The target is a MoaD/ThiS family protein from Candidatus Bathyarchaeota archaeon.

Target sequence: MRVKIRLLGVLRDAGGLKEMIIDAPDGSTVGSIIKQMMADDDAIRKALWDESVNSPIPNALIMLDGVEVNNLQGTKTPTQPNQELVLLSVVHGG

Starting antibody Fv (heavy chain HC, light chain LC, each numbered sequentially): VH: QVQLQQSGAEVKKPGESLKISCKGSGYVSINLYIGWVRQMPGKGLEWMGIIKVRRSETRYSPSFQGQVTISADKSISTAYMQWSSLKASDTAMYYCARTLVPYDEDTDIPENYLIDIWGQGTMVTVSS VL: DIQMTQSPSTLSASVGDRVTITCRASQSVSDVLAWYQQKPGKAPKLLIYQATNLKSGVPSRFSGSESGTEFTLTISSLQPDDFATYYCQQYYSAPFTFGQGTKLEIK

Predicted structure:
Amino acid sequence: MRVKIRLLGVLRDAGGLKEMIIDAPDGSTVGSIIKQMMADDDAIRKALWDESVNSPIPNALIMLDGVEVNNLQGTKTPTQPNQELVLLSVVHGG
Amino acid sequence: QVQLQQSGAEVKKPGESLKISCKGSGYVSINLYIGWVRQMPGKGLEWMGIIKVRRSETRYSPSFQGQVTISADKSISTAYMQWSSLKASDTAMYYCARTLVPYDEDTDIPENYLIDIWGQGTMVTVSS
Amino acid sequence: DIQMTQSPSTLSASVGDRVTITCRASQSVSDVLAWYQQKPGKAPKLLIYQATNLKSGVPSRFSGSESGTEFTLTISSLQPDDFATYYCQQYYSAPFTFGQGTKLEIK
């Protein structure tokens, strides 16, 4: 199953990539896809992951096919083939 | 979907070196893991090891540790297997395979290494 | 290392038969087990993952089950295309070992 990730803001700068593709088993959750992305890029992990709550949610707006995951099941929202995750960093001075 | 293209068949003599390749093409993901599986003539499948192509991080089966070298070039989405000195017992079909390594959002390190896409195989024949 | 013991080694059957192939792990592998089909001269193909989950595009006559460390692959009604060698593999703990294979032959 393929899921596309688009990075915006400081996440784009940290990863050096505007977009990436993650291959995951069918039924993988948003949280699982994000962890798989971070396993391949330490800079993205540092910019995104809040170790105190073990979650990306405090530091990023996460949208699945244009719908914010907080309006769904959060990071436990299941994904479907060829969906798009958009991650926008919300941790900045600006 | 990723497709795996392996290098062509090889006929070698004992003591010669060899490097075979496995190139991922199509929609290649950033989490490309390439495993290697040996099949001796008329025999079953043997898991040899795996490499995370983007980080060049390898894990070997103990049976193959020190017997072969697994490497990668992430710029061309390619994994390699290399022998410094071939033996007649190295005669086999060698498959590369895309491996899914799911991360559970509640755990640190997954051990689940599912092969779901296979290359066409590279036949290596070692005879004097 | 986790040994995977497959039985039978060879199975002769006719089109329309129901067949069962068994794979036993030497220790717990949870449900982290796959089944593969391999035809002569071809690469293996994934049939079932996570012991019971059918890979997309695999015919529904294939099914998997588990009980403790025993896993089964069942073909409910054999078709001509099903004559092949079948392998189980645990992918729970490295090294990710395969069973020795079961050759399913036409009777």
């Amino acid at each position: 199953m393929r899921v596309k990730i688009r990075l915006l803001g400081v996440l784009r700068d940290a990863g050096g990539l505007k977009e990436m593709i993650i291959d995951a088993p069918d039924g993988s959750t948003v949280g699982s896809i994000i962890k798989q992305m971070m396993a391949d890029d330490d800079a993205i992990r540092k910019a995104l992951w809040d170790e105190s709550v073990n979650s990306p949610i405090p530091n990023a707006l996460i949208m699945l096919d244009g719908v914010e995951v907080n309006n769904l099941q959060g990071t436990k929202t299941p994904t479907q083939p060829n969906q798009e995750l958009v991650l926008l960093s919300v941790v900045h001075g600006g | 979907q990723v497709q795996l293209q392996q290098s062509g068949a090889e006929v070698k003599k004992p003591g010669e070196s060899l490097k075979i390749s496995c190139k991922g093409s199509g929609y290649v993901s950033i989490n490309l893991y390439i495993g290697w599986v040996r099949q001796m003539p008329g025999k079953g499948l043997e898991w040899m090891g795996i490499i995370k192509v983007r980080r060049s991080e390898t894990r070997y089966s103990p049976s193959f540790q020190g017997q072969v070298t697994i490497s990668a070039d992430k710029s061309i989405s390619t994994a390699y297997m290399q022998w410094s000195s071939l033996k007649a017992s190295d005669t086999a079909m060698y498959y590369c395979a895309r491996t899914l390594v799911p991360y559970d959002e509640d755990t640190d390190i997954p051990e689940n290494y599912l092969i779901d896409i296979w290359g066409q195989g590279t036949m290596v024949t070692v005879s004097s | 290392d986790i040994q995977m013991t497959q039985s039978p080694s060879t199975l002769s059957a006719s089109v329309g038969d129901r067949v069962t192939i068994t794979c036993r792990a030497s220790q717990s592998v949870s449900d982290v087990l796959a089944w593969y089909q391999q035809k002569p001269g071809k690469a293996p193909k994934l049939l079932i993952y996570q012991a019971t989950n059918l890979k997309s595009g695999v015919p529904s006559r294939f099914s998997g089950s588990e009980s403790g460390t025993e896993f089964t692959l069942t073909i409910s009604s054999l078709q001509p295309d099903d004559f092949a060698t079948y392998y189980c593999q645990q992918y729970y703990s490295a090294p990710f070992t395969f069973g020795q294979g079961t050759k399913l032959e036409i009777k």

All structures and outcomes here come from computation, not measurement.

## Round 1

With HC N31->P + HC R98->S introduced, the predicted affinity of the binder for the target falls sharply. In the starting design, HC N31 in CDR-H1 rests on target I22 and Q36 and hydrogen-bonds to the backbone of D23, while HC R98 in CDR-H3 forms a salt bridge with D23. The variant cannot be placed reliably on the target. Losing both holds on D23 is a plausible cause, though the swaps cannot be separated.

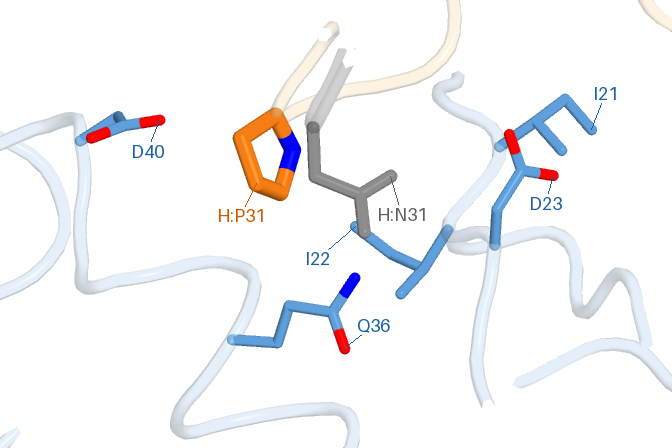
HC N31->P (old side chain gray, new orange) with target I21, I22, D23, Q36 and D40 in blue. Only one of the repeated predictions is pictured each time, with dashes for its possible hydrogen bonds; some don't hold up in repeat predictions, and the text doesn't count them.

## Round 2

Introduce HC P102->H and the result is an improvement in predicted binding. The CDR-H3 proline lies against target P25, whereas the histidine only grazes P25, S28 and S32. Elsewhere, LC Y49 gains a hydrogen bond to target D26, but HC R54 and HC R55 lose their salt bridges to target D41 and D42. These contacts do not readily explain the gain. The variant becomes the incumbent.

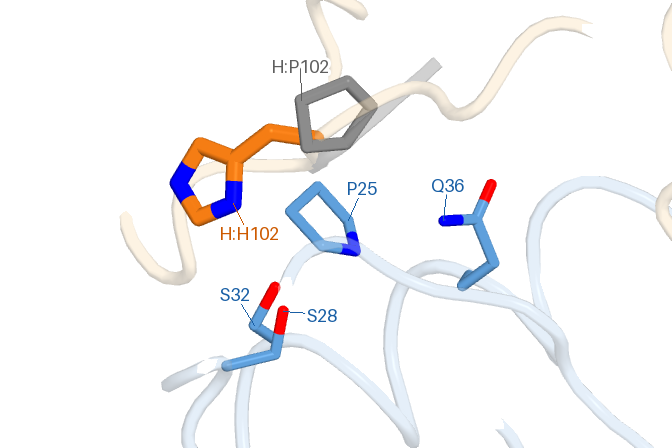
HC P102->H with target P25, S28, S32 and Q36.

## Round 3

For the HC K52->R + LC K55->Q variant, the computed affinity holds steady. In CDR-H2, arginine keeps the lysine's salt bridge to target D40 and adds packing and a backbone hydrogen bond at A39. LC position 55, in CDR-L2, has no lasting target contact in either form. Keeping the positive charge may be why little changes. Neither swap is retained.

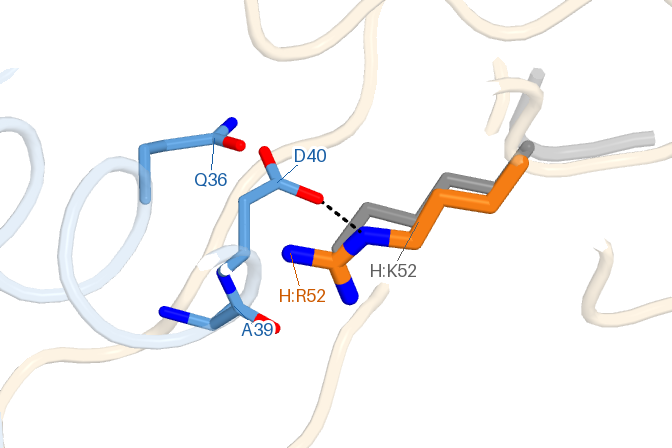
HC K52->R with target Q36, A39 and D40.

## Round 4

The round tries HC R98->L + HC Y103->T; modelled binding drops steeply. Leucine cannot keep the arginine's salt bridge and hardly reaches target D23, although it does remove a positive charge near target R2. At HC 103 in CDR-H3, threonine still meets the target helix at S32 and Q36, but contacts K35 in place of A39. Both variants lacking HC R98 fare very poorly, which suggests its salt bridge matters, but each carries a second swap. The incumbent stays.

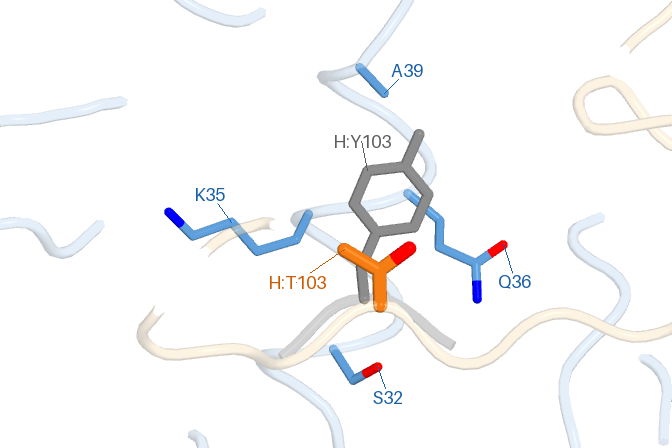
HC Y103->T with target S32, K35, Q36 and A39.

## Round 5

With HC V28->D + HC T107->P introduced, the predicted affinity rises. In CDR-H1, valine merely brushes target R2, whereas aspartate forms a salt bridge with it. In CDR-H3, proline gives up the threonine's backbone hydrogen bond to target K35 and sits at the fringe of N54. HC Y33 gains hydrogen bonds to target Q36 and D40, while HC K52 loses its salt bridge. The new charge pair is an attractive explanation, but this round cannot divide the credit. Both swaps enter the incumbent.

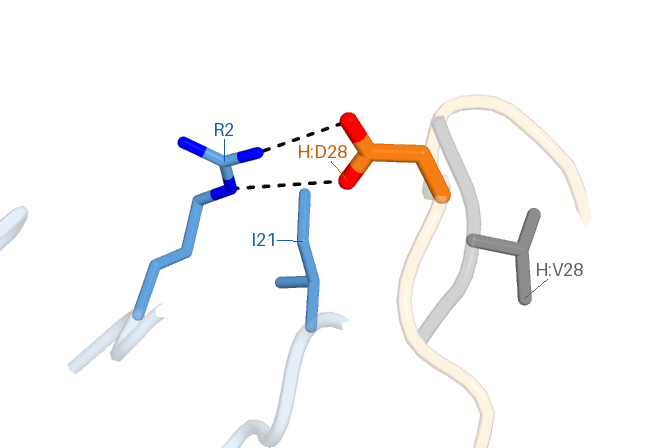
HC V28->D with target R2 and I21.

## Round 6

Introduce HC D28->P and predicted binding declines. Proline packs against target R2 and I21 but cannot form a salt bridge, and HC Y33 loses its hydrogen bond to target Q36. Nonpolar contact seems a poor substitute for charge here, though proline may also constrain the loop. HC D28 is kept.

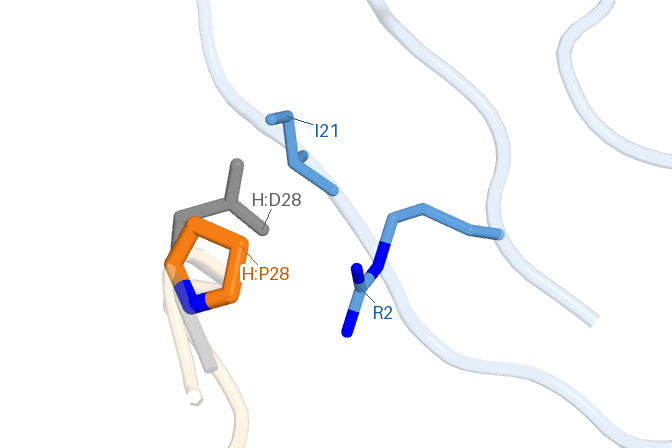
HC D28->P with target R2 and I21.

## Round 7

For the HC I109->F variant, the computed affinity is essentially unchanged. Neither side chain at this CDR-H3 position stays in contact with the target, so the aromatic ring probably has nothing to add. The swap is set aside.

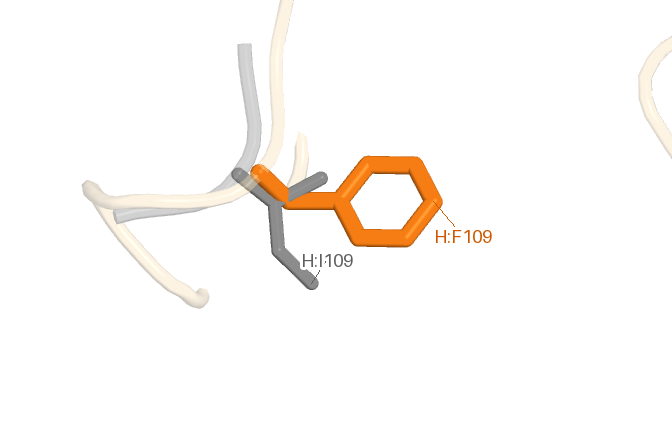
HC I109->F, with no target residue near enough to draw.

## Round 8

This round tries HC K52->R + HC Y103->F; modelled binding holds steady. HC K52 has no persistent contact in this incumbent, and arginine reaches target A39 and D40, while HC Y33 loses its hydrogen bond to D40. Phenylalanine covers target K35, Q36 and A39 just as tyrosine does, suggesting that the hydroxyl is dispensable. The incumbent is unchanged.

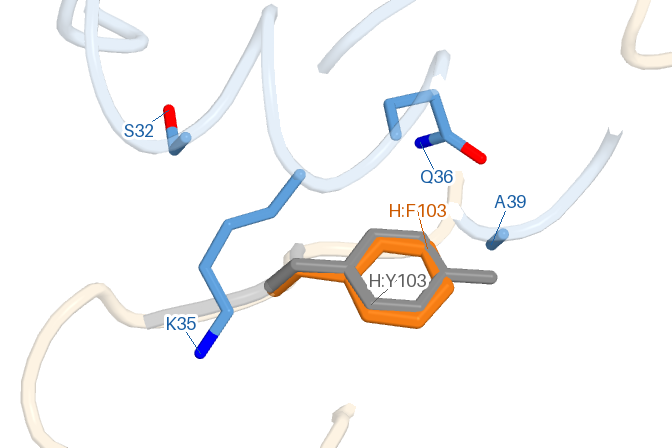
HC Y103->F with target S32, K35, Q36 and A39.

## Round 9

With HC R55->K introduced, the predicted affinity stays level. In the incumbent, this CDR-H2 arginine again pairs with target D42, lies against D40 and hydrogen-bonds to the backbone of A39. Lysine loses only the hydrogen bond, so either positive side chain appears to suit this acidic patch. Arginine remains.

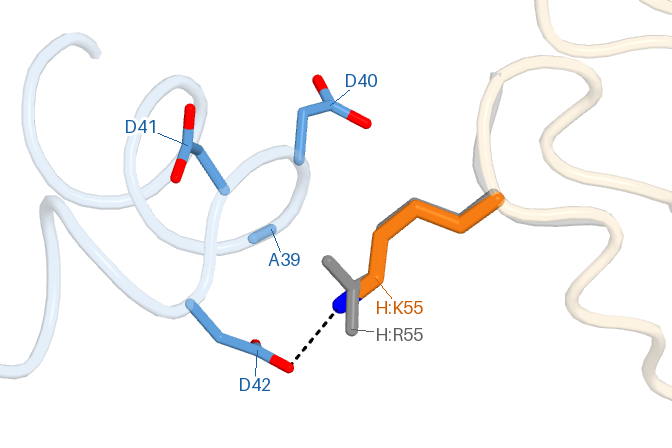
HC R55->K with target A39, D40, D41 and D42.

## Round 10

Introduce HC D104->S and there is no real shift in predicted binding. Both residues hydrogen-bond to target K35 through their CDR-H3 backbone, which probably explains why the side chain can change. The swap is not carried forward.

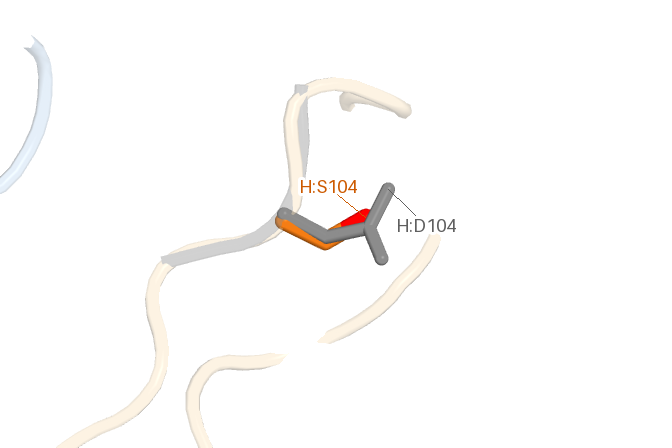
HC D104->S, with no target residue near enough to draw.

## Round 11

For the HC D28->I variant, the computed affinity declines. Like proline, isoleucine replaces the salt bridge to target R2 with packing against R2 and I21. Because it lacks proline's backbone constraint, the missing negative charge is the likelier cause of both declines. Aspartate stays.

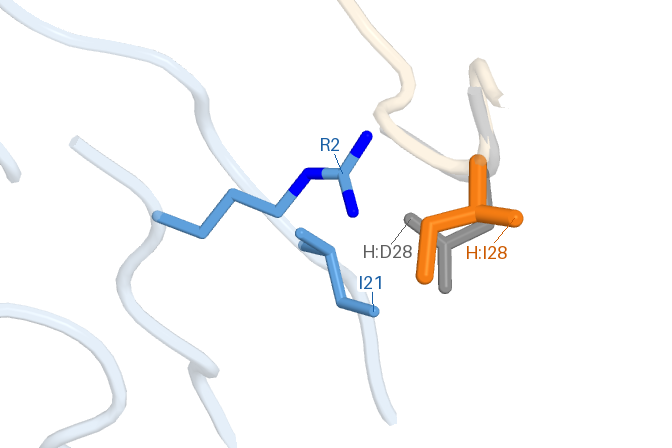
HC D28->I with target R2 and I21.

## Round 12

The swaps tried are HC I30->F + HC Y103->N; modelled binding drops. In CDR-H1, phenylalanine preserves the isoleucine's backbone pairing with target I21 and its packing on M20 and I22, and extends to L17 and D40. Neighbouring HC S29, however, loses its packing on target I21 and D23. Asparagine at HC 103 hydrogen-bonds to target Q36 but no longer covers A39. Crowding at the strand or loss of the ring on the helix could be responsible. Neither swap is kept.

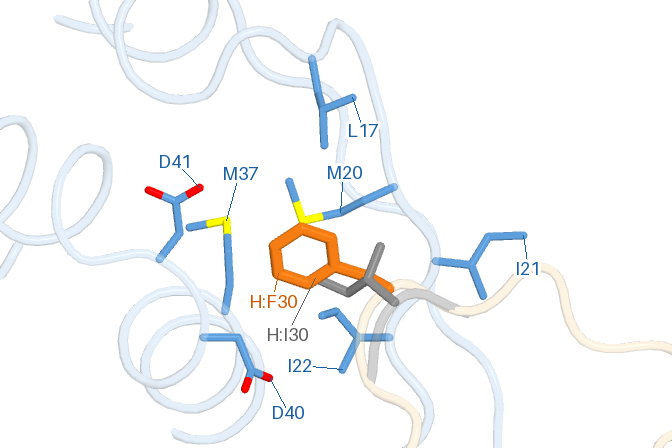
HC I30->F with target L17, M20, I21, I22 and D40 among its neighbours.

## Round 13

With HC K52->R + HC I109->F introduced, the predicted affinity falls. Unlike the lysine, arginine contacts target A39 and forms a salt bridge with D40, while HC 109 remains out of contact. HC Y33 loses its hydrogen bond to target D40, and HC Y103 its packing on K35. Both swaps appeared earlier in neutral variants, and the HC Y33 bond was also lost in round 8, so the contacts give no clear cause. The incumbent stands.

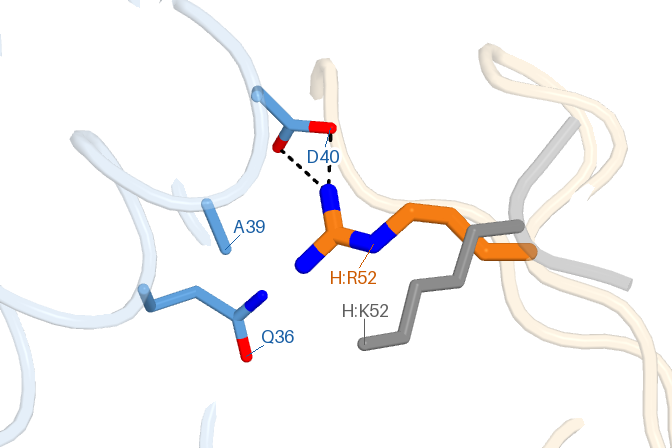
HC K52->R with target Q36, A39 and D40.

## Round 14

Introduce HC P107->Y and predicted binding weakens. Proline only skims target N54, and tyrosine only skims K35. HC Y33 loses its hydrogen bonds to target Q36 and D40, and HC D104 its backbone bond to K35, although HC K52 regains its salt bridge and other bonds to Q36 appear. Proline may therefore act indirectly, by shaping CDR-H3. It is retained.

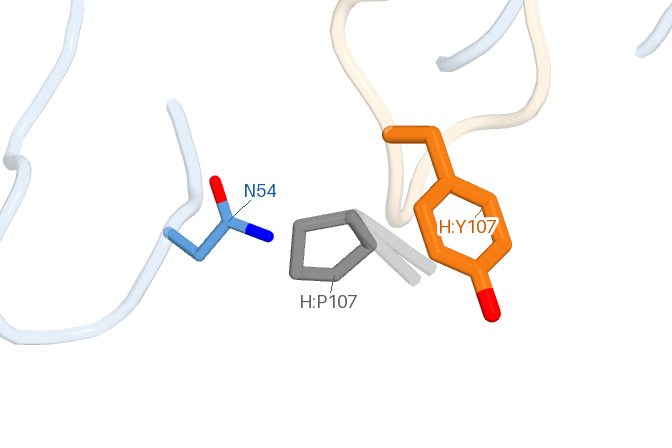
HC P107->Y with target N54.

## Round 15

For the HC Y33->E + HC L100->F variant, the computed affinity declines sharply. In the incumbent, HC Y33 in CDR-H1 packs against and hydrogen-bonds to target Q36 and D40, and HC L100 in CDR-H3 lies on D23, A24 and P25. The variant has no dependable modelled placement. Glutamate may be repelled by target D40, or phenylalanine may be too bulky; the pair does not distinguish these. Both swaps are discarded.

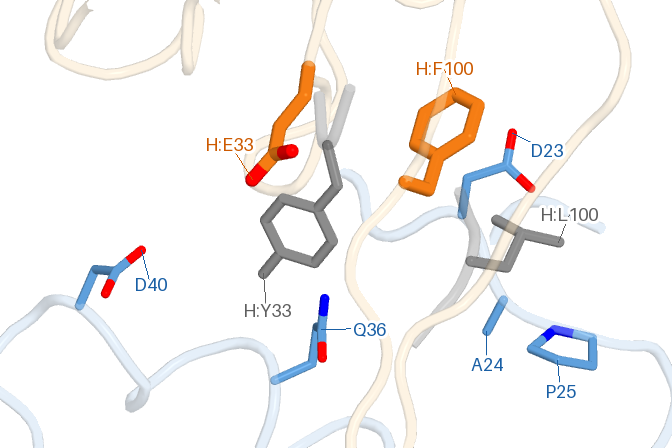
HC Y33->E + HC L100->F with target D23, A24, P25, Q36 and D40.

## Final design and interface preferences

The best design is the incumbent from round 5, carrying HC V28->D + HC P102->H + HC T107->P. Its predicted binding is far better than that of the starting design, with moderate confidence in the modelled interface.

Final sequence: VH: QVQLQQSGAEVKKPGESLKISCKGSGYDSINLYIGWVRQMPGKGLEWMGIIKVRRSETRYSPSFQGQVTISADKSISTAYMQWSSLKASDTAMYYCARTLVHYDEDPDIPENYLIDIWGQGTMVTVSS VL: DIQMTQSPSTLSASVGDRVTITCRASQSVSDVLAWYQQKPGKAPKLLIYQATNLKSGVPSRFSGSESGTEFTLTISSLQPDDFATYYCQQYYSAPFTFGQGTKLEIK

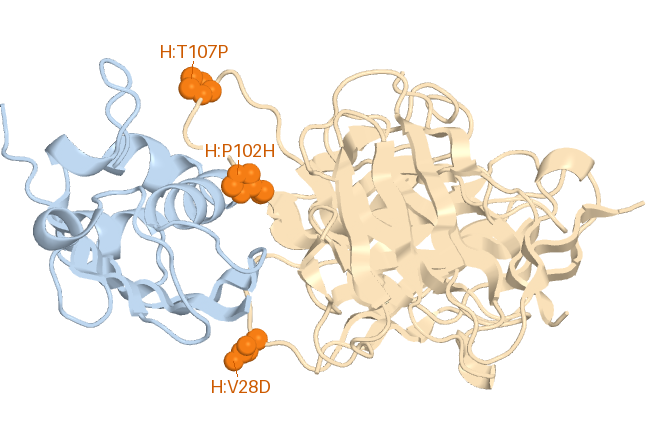
The final complex, with the target pale blue, the binder pale orange and the side chains that differ from the start as orange spheres.

Along the target's strands, the predictions favor a negative charge at HC 28, facing R2, over a nonpolar residue. They also favor keeping HC S29, HC I30 and HC N31 along target M20 to D23, HC R98 paired with D23, and HC L100 beside P25, although HC S29 is untested and the others were changed only in pairs.

On the helical face, they favor an aromatic ring at HC 103 over target K35, Q36 and A39, tyrosine at HC 33 against Q36 and D40, and arginine or lysine at HC 55 near D42. Histidine at HC 102 and proline at HC 107 are preferred despite little direct contact. HC 104 and HC 109 each tolerate the single swap tried, while arginine at HC 52 brings no predicted gain.

The changes to avoid, on these predictions, are removing the charges that face target R2 and D23, putting tyrosine at HC 107 and, less certainly, placing an acid beside target D40, enlarging HC 30 or HC 100, or shrinking HC 103.